Q: A tryptophan on a strand, in a patch of aromatic and aliphatic side chains, marks this site on a 4'-phosphopantetheinyl transferase family protein from Capnocytophaga granulosa.

The target is: GIDIERCTPRILRLAPRFTPWQAPPDMDELTQIQAYTQLWTIKEALYKIANQPSVRFYEDLQIPHFQALAPHQQALIIHPEGDKVYEVQSFFWEGYIWSMTSEK

The starting minibinder, of 89 residues, is: MKIGKYTVEDLFEILKENYGNPEEVAEELLETFYEVFEGAEDKEEAQKVAFSFLIKVLDKFEGYDEEVLEGAKEIVGLIMSELYLRYLQ

Predicted structure:
């Protein structure tokens, strides 16, 4: 799955609705916007690869140990039949972020 | 503004008609974008030209339903990722 989003301050208002992750208190606002936008694009990319309407965005699409602005990290989709782990790559260009997922 | 023979409107129409086949569409369109990078002396300037064009195409989908917008995002994301990985990392 792939998702691309423009970084806007609106993501900060949405953040509590889609993730329990909280930016460290010393992170500046621009960096926080980028981090939450990245997290959103990862969740959207996972949602597309899950391809099931019953998937819960907050609970089932997880990035354990989320590393803000890291170009590579791992994510997972929670399933009753067994969790599935994905590799994630994120890209950053002029206020845009996009993330892509692959199995393994 | 054009990339190869395509205006922003041309690419918008292609993505609108083919949003359900994102990998196939991206692969076909990549040949045109490869030409931009192969002909450029400054790869970061080529990136600016190509990525700005692609973002303008995506902007045309404002107000479209979710399935169409998400398919278009997938096509553009595939193209941008491939160009980045080939020319810019």

How do they meet?

A: The binder's third and fourth helices lie against that tryptophan, the target's Trp98, and its neighbors. All structures and outcomes here are computed, not measured. Each variant is compared with the baseline, the best design so far.

Q: What comes of glutamine in place of Lys48, methionine in place of Lys73, aspartate in place of Glu74 and arginine in place of Leu78? The binder's Lys73 forms salt bridges with target Asp3 and Glu5, and Leu78 rests on target Ile2. The other two make only glancing contact.

A: A large predicted loss. Met73 lies against target Ile4 and Tyr96, and Arg78 still meets target Ile2. Both salt bridges vanish, as does one from binder Glu70 to target Lys48, so lost charge pairing is a likely cause.

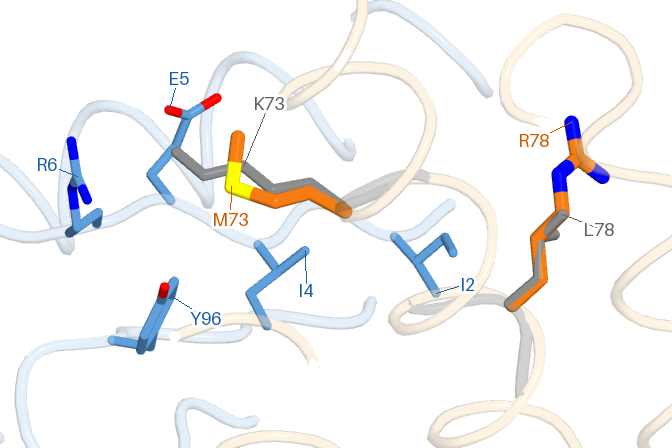
Met73 and Arg78 (orange) and the old side chains (gray, old binder overlaid on the new pose) appear with target Ile2, Ile4, Glu5 and Tyr96 (blue). Only one of the repeated predictions is pictured each time, with dashes for its possible hydrogen bonds; the discussion ignores those that don't recur across predictions.

Q: And methionine in place of Phe51, aspartate in place of Glu70, phenylalanine in place of Met80 and methionine in place of Ser81? Phe51 and Met80 touch target Trp98, Ser81 hydrogen-bonds to it, and Glu70 pairs with target Lys48.

A: The calculation strongly disfavors this. The binder shifts, and although Met51 and Phe80 still reach Trp98, the hydrogen bond and salt bridge are gone. Either could matter.

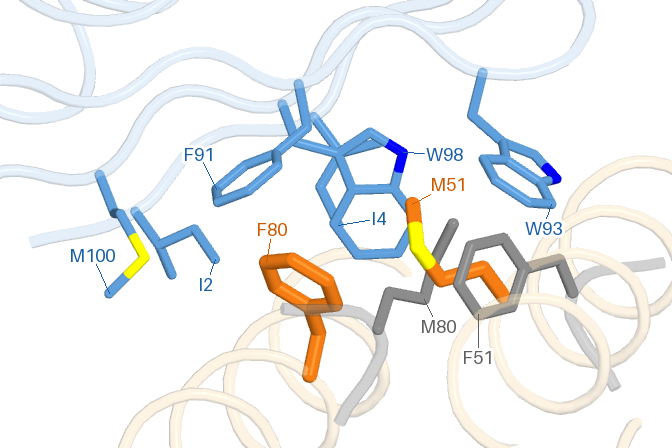
Phe80 and Met51 are shown with target Phe91, Trp93 and Trp98.

Q: What about alanine in place of Phe51, valine in place of Ile55, aspartate in place of Leu58 and glutamate in place of Lys73? On the target, Phe51 covers Trp93 and Trp98, Ile55 meets Tyr96, Leu58 grazes Ile4, and Lys73 pairs with Asp3 and Glu5.

A: The predicted loss is large. Ala51 no longer reaches Trp98, and Glu73, though paired with target Lys48, brings negative charge near Asp3. Reduced packing and repulsion probably both contribute.

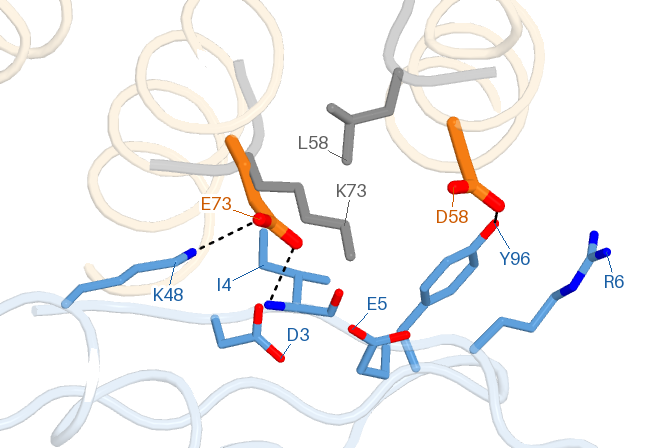
Glu73 and Asp58 are shown with target Asp3, Glu5, Arg6 and Lys48.

Q: Suppose the only change is methionine in place of Ser81, the fourth-helix residue that touches target Phe91 and hydrogen-bonds to Trp98?

A: It is strongly disfavored by the calculation. Met81 reaches target Met100 but gives up both earlier contacts, and binder Leu78 leaves target Ile2. The spot seems to suit a short side chain with a hydroxyl.

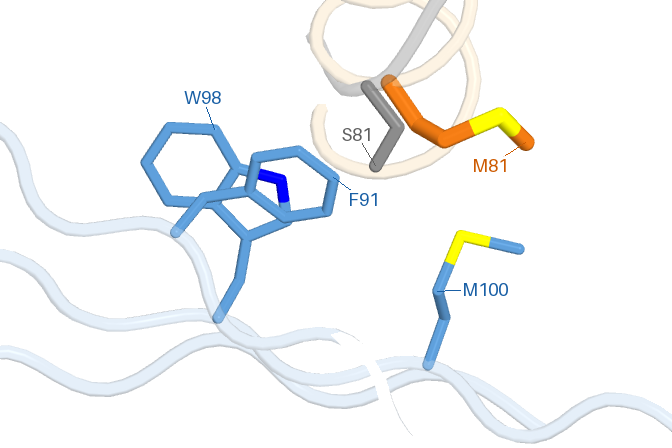
Met81 is shown with target Phe91, Trp98 and Met100.

Q: What about valine in place of Ile3, lysine in place of Glu44, glutamate in place of Asp59 and threonine in place of Ser81? Of these binder residues, only Ser81 has steady partners, target Phe91 and Trp98.

A: A predicted gain, and all four changes enter the baseline. Thr81 keeps both contacts and adds target Met100, while Glu59 brushes target Tyr96 and Leu78 loosens from target Ile2. Threonine plausibly helps by adding a methyl group while keeping the hydroxyl, though this variant does not isolate it.

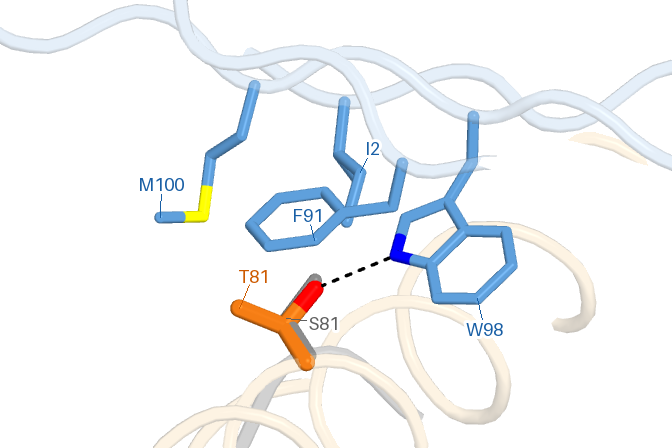
Thr81 is shown with target Ile2, Phe91, Trp98 and Met100.

Q: How does phenylalanine in place of Gly77 fare? This fourth-helix glycine only skims target Ile2 and Trp98.

A: It brings a large predicted loss. The ring contacts target Ile2, Asp3 and Ile4, but binder Lys73 loses target Ile4 and Glu5, and binder Glu74 loses Ile2. Its bulk apparently displaces useful neighbors.

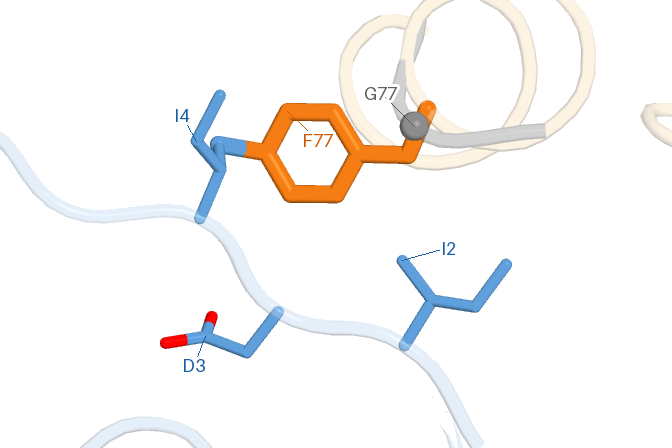
Phe77 is shown with target Ile2, Asp3 and Ile4.

Q: And tryptophan in place of Gln47, valine in place of Ile55, aspartate in place of Leu58 and threonine in place of Leu85? The old residues meet target Trp93, Tyr96, Ile4 (lightly) and Phe91, respectively.

A: The calculation heavily disfavors the set. Trp47 reaches target Trp93 and Trp98, but binder Phe51 loses Trp98, Thr85 hardly meets Phe91, and Lys73 loses both salt bridges. The new ring seems not to repay those losses.

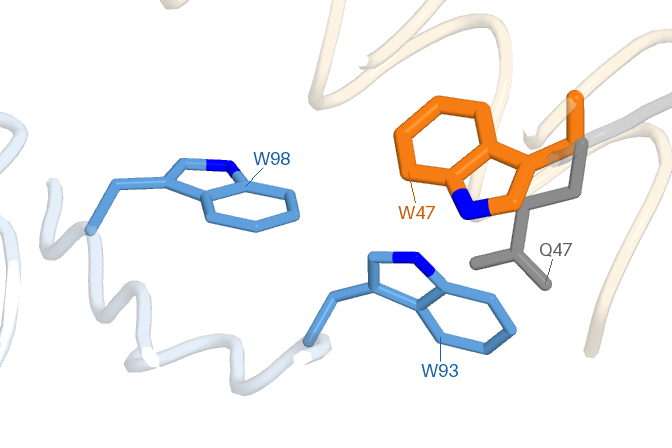
Trp47 is shown with target Trp93 and Trp98.

Q: What follows from isoleucine in place of Phe51, valine in place of Ile55, tryptophan in place of Glu70 and tyrosine in place of Glu74? On the target, Phe51 spans Trp93 and Trp98, Ile55 meets Tyr96, Glu70 pairs with Lys48, and Glu74 touches Ile2.

A: A large predicted loss follows. Ile51 meets target Trp93, Glu94 and Tyr96 but misses Trp98. Trp70 lies on Lys48 without a charge to pair with it, while Val55 and Tyr74 keep their partners. The missing Trp98 contact and salt bridge may be responsible.

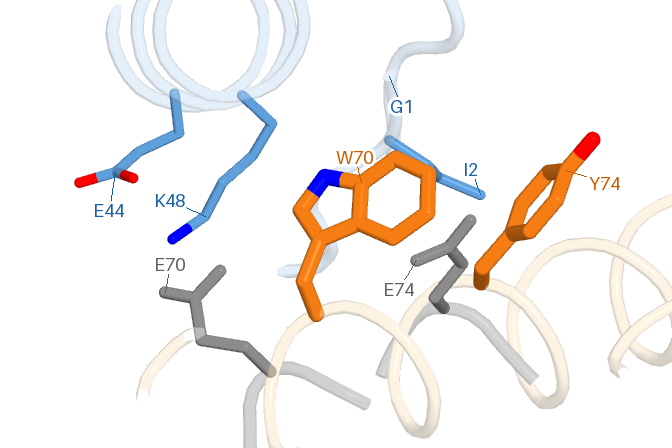
Trp70 and Tyr74 are shown with target Ile2, Glu44 and Lys48.

Q: What about glutamate in place of the binder's Lys48, tyrosine in place of Phe51, alanine in place of Ser52 and lysine in place of Leu78? Phe51 sits on target Trp93 and Trp98, while the others just graze target Trp93 or Ile2.

A: This is disfavored by the calculation. Tyr51 keeps both tryptophans, and Glu48 hydrogen-bonds to Trp93 but approaches target Glu94. Repulsion between those acids is one possible reason.

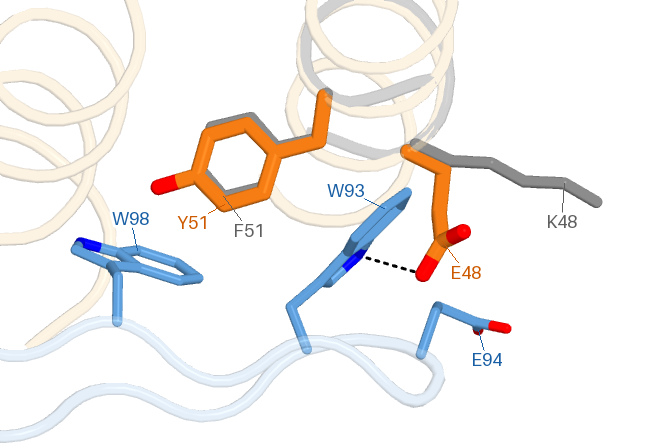
Tyr51 and Glu48 are shown with target Trp93, Glu94 and Trp98.

Q: And arginine in place of Met80, which nestles against target Ile4 and Trp98?

A: The predicted loss is large, and the binder cannot be placed reliably, so no new contacts can be read. A charged group is probably costly to bury in this nonpolar spot.

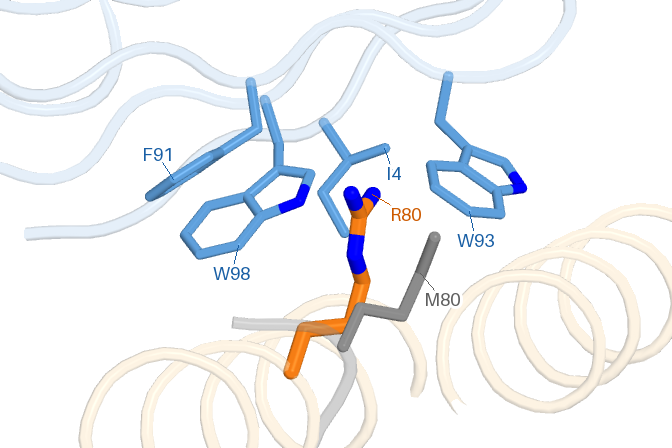
Arg80 is shown with target Ile4, Phe91, Trp93 and Trp98.

Q: How about tyrosine in place of Thr81, which touches target Phe91 and Met100 and hydrogen-bonds to Trp98?

A: The calculation strongly disfavors it. Of those partners, Tyr81 keeps only Met100, and contacts elsewhere rearrange, with binder Phe51 leaving Trp98. A hydroxyl apparently serves here only when held close to the backbone.

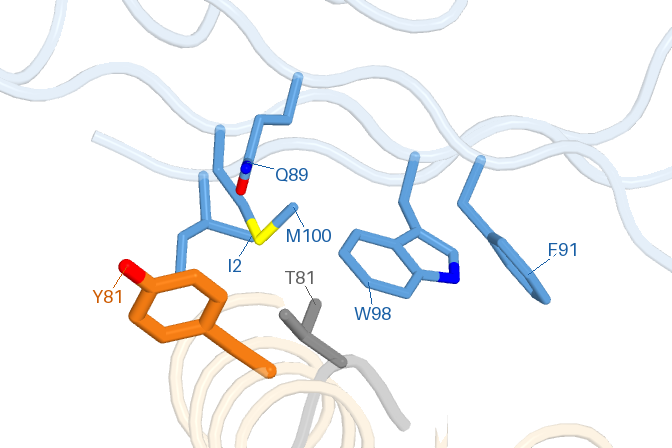
Tyr81 is shown with target Phe91, Trp98 and Met100.

Q: What of arginine in place of the binder's Lys48, tyrosine in place of Phe51, proline in place of Leu58 and aspartate in place of Glu70? Their respective target partners are Trp93 (faintly), Trp93 and Trp98, Ile4 (faintly), and Lys48.

A: The result is a predicted loss. The binder moves, Tyr51 trades Trp98 for a hydrogen bond to target Glu94, and Asp70 touches target Lys48 without a salt bridge. Proline may also distort the third helix, but the causes cannot be separated.

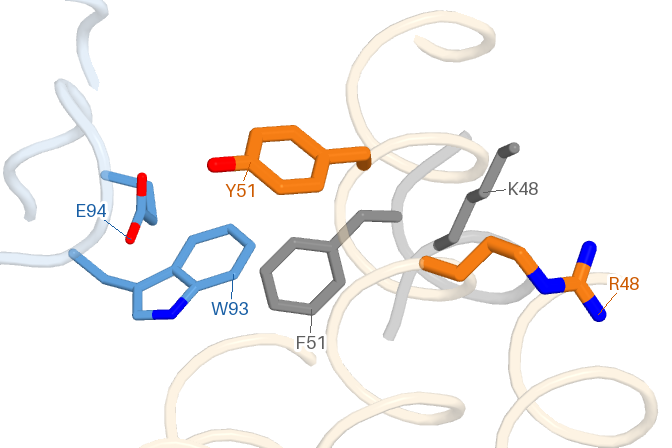
Tyr51 and Arg48 are shown with target Trp93 and Glu94, with the old binder overlaid on the new pose.

Q: How does alanine in place of Gly77 fare, given the glycine's faint contact with target Ile2 and Trp98?

A: It is favored by the calculation and joins the baseline. Ala77 fits against target Ile2 and Ile4. A methyl group probably fills a space too small for phenylalanine, and alanine generally suits a helix better than glycine.

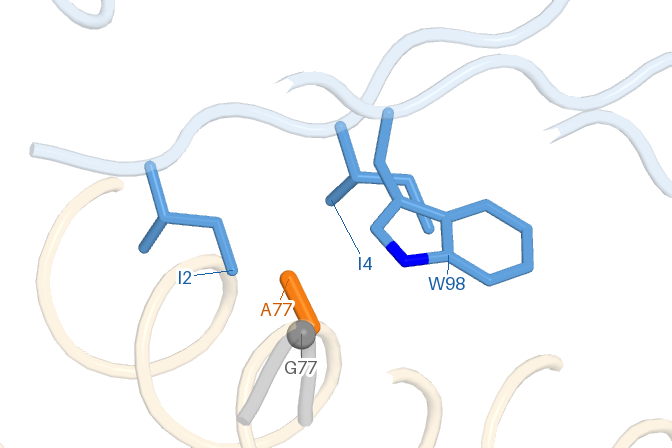
Ala77 is shown with target Ile2, Ile4 and Trp98.

Q: What about tyrosine in place of Gln47, tryptophan in place of Lys73, isoleucine in place of Thr81 and valine in place of Leu85? On the target, Gln47 meets Trp93, Lys73 pairs with Asp3 and Glu5, Thr81 hydrogen-bonds to Trp98, and Leu85 meets Phe91.

A: A large predicted loss, with no trustworthy arrangement of the complex. Removing both the lysine's charge and the threonine's hydroxyl is a plausible cause.

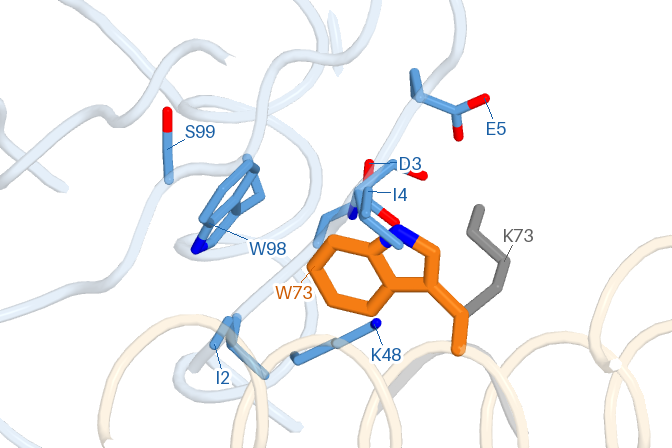
Trp73 is shown with target Asp3, Ile4 and Glu5, with the variant overlaid on the earlier design's pose.

Q: And leucine in place of Glu23, tyrosine in place of Phe51, phenylalanine in place of Lys73 and leucine in place of Tyr84? Glu23, on the second helix, pairs with target Lys104, and Lys73 with target Asp3 and Glu5. Phe51 covers target Trp93 and Trp98, and Tyr84 meets target Phe91.

A: This variant is heavily disfavored by the calculation. Tyr51 and Leu84 keep their partners, but the salt bridges from binder positions 23, 70 and 73 disappear, which points to lost charge pairing.

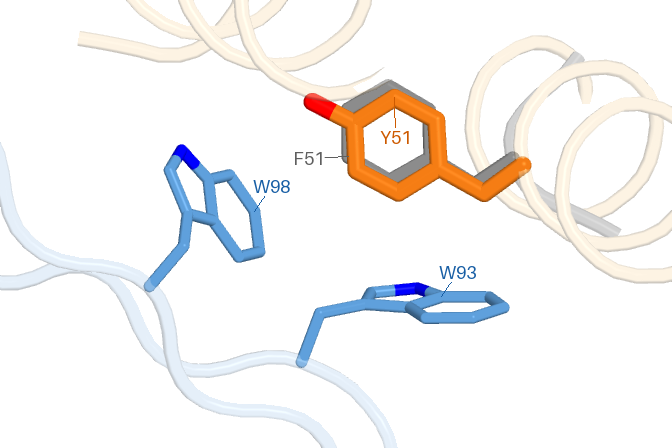
Tyr51 is shown with target Trp93 and Trp98.

Q: What comes of alanine in place of Glu59, proline in place of both Glu70 and Ala77, and histidine in place of Met80? On the target, Glu59 hydrogen-bonds to Tyr96, Glu70 pairs with Lys48, Ala77 meets Ile2 and Ile4, and Met80 meets Ile4 and Trp98.

A: The predicted loss is large, and the binder's position is uncertain. Two prolines may disrupt the fourth helix, and histidine brings polarity to a nonpolar spot.

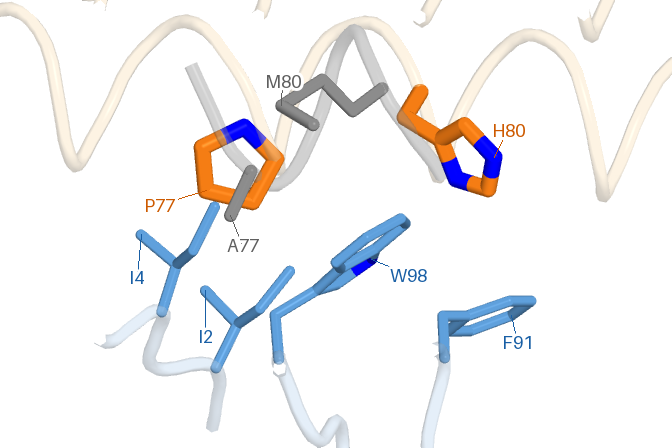
His80 and Pro77 are shown with target Ile2, Ile4, Phe91 and Trp98.

Q: Which design comes out best overall?

A: The one carrying Val3, Lys44, Glu59, Ala77 and Thr81. It shows a large predicted gain over the start, and its interface is modelled with confidence.

Its sequence is: MKVGKYTVEDLFEILKENYGNPEEVAEELLETFYEVFEGAEDKKEAQKVAFSFLIKVLEKFEGYDEEVLEGAKEIVALIMTELYLRYLQ

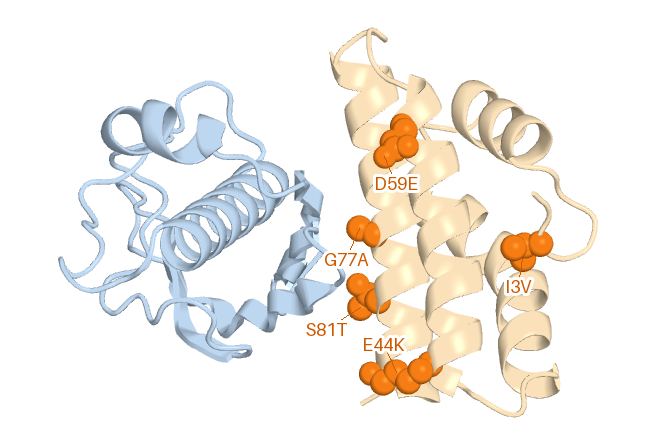
The final complex has the target in pale blue and the binder in pale orange, with side chains that differ from the start as orange spheres.

Q: What does this target want from a binder?

A: The predictions favor a closely fitted nonpolar core. The clearest evidence lies on the binder's fourth helix: alanine at 77 against target Ile2 and Ile4, methionine over arginine at 80, and a small hydroxyl-bearing residue at 81 to hydrogen-bond with target Trp98.

Support for the rest comes from combined changes and is less certain. Binder Gln47, Phe51, Ile55, Tyr84 and Leu85 cover the target's aromatic rings, with Phe51 spanning Trp93 and Trp98. Around them, binder Lys73 pairs with target Asp3 and Glu5, while binder Glu70 and Glu23 pair with target Lys48 and Lys104. The predictions disfavor bulk at 77 or 81 and arginine at 80, and probably also prolines in the contact helices and loss of the positive charge at 73.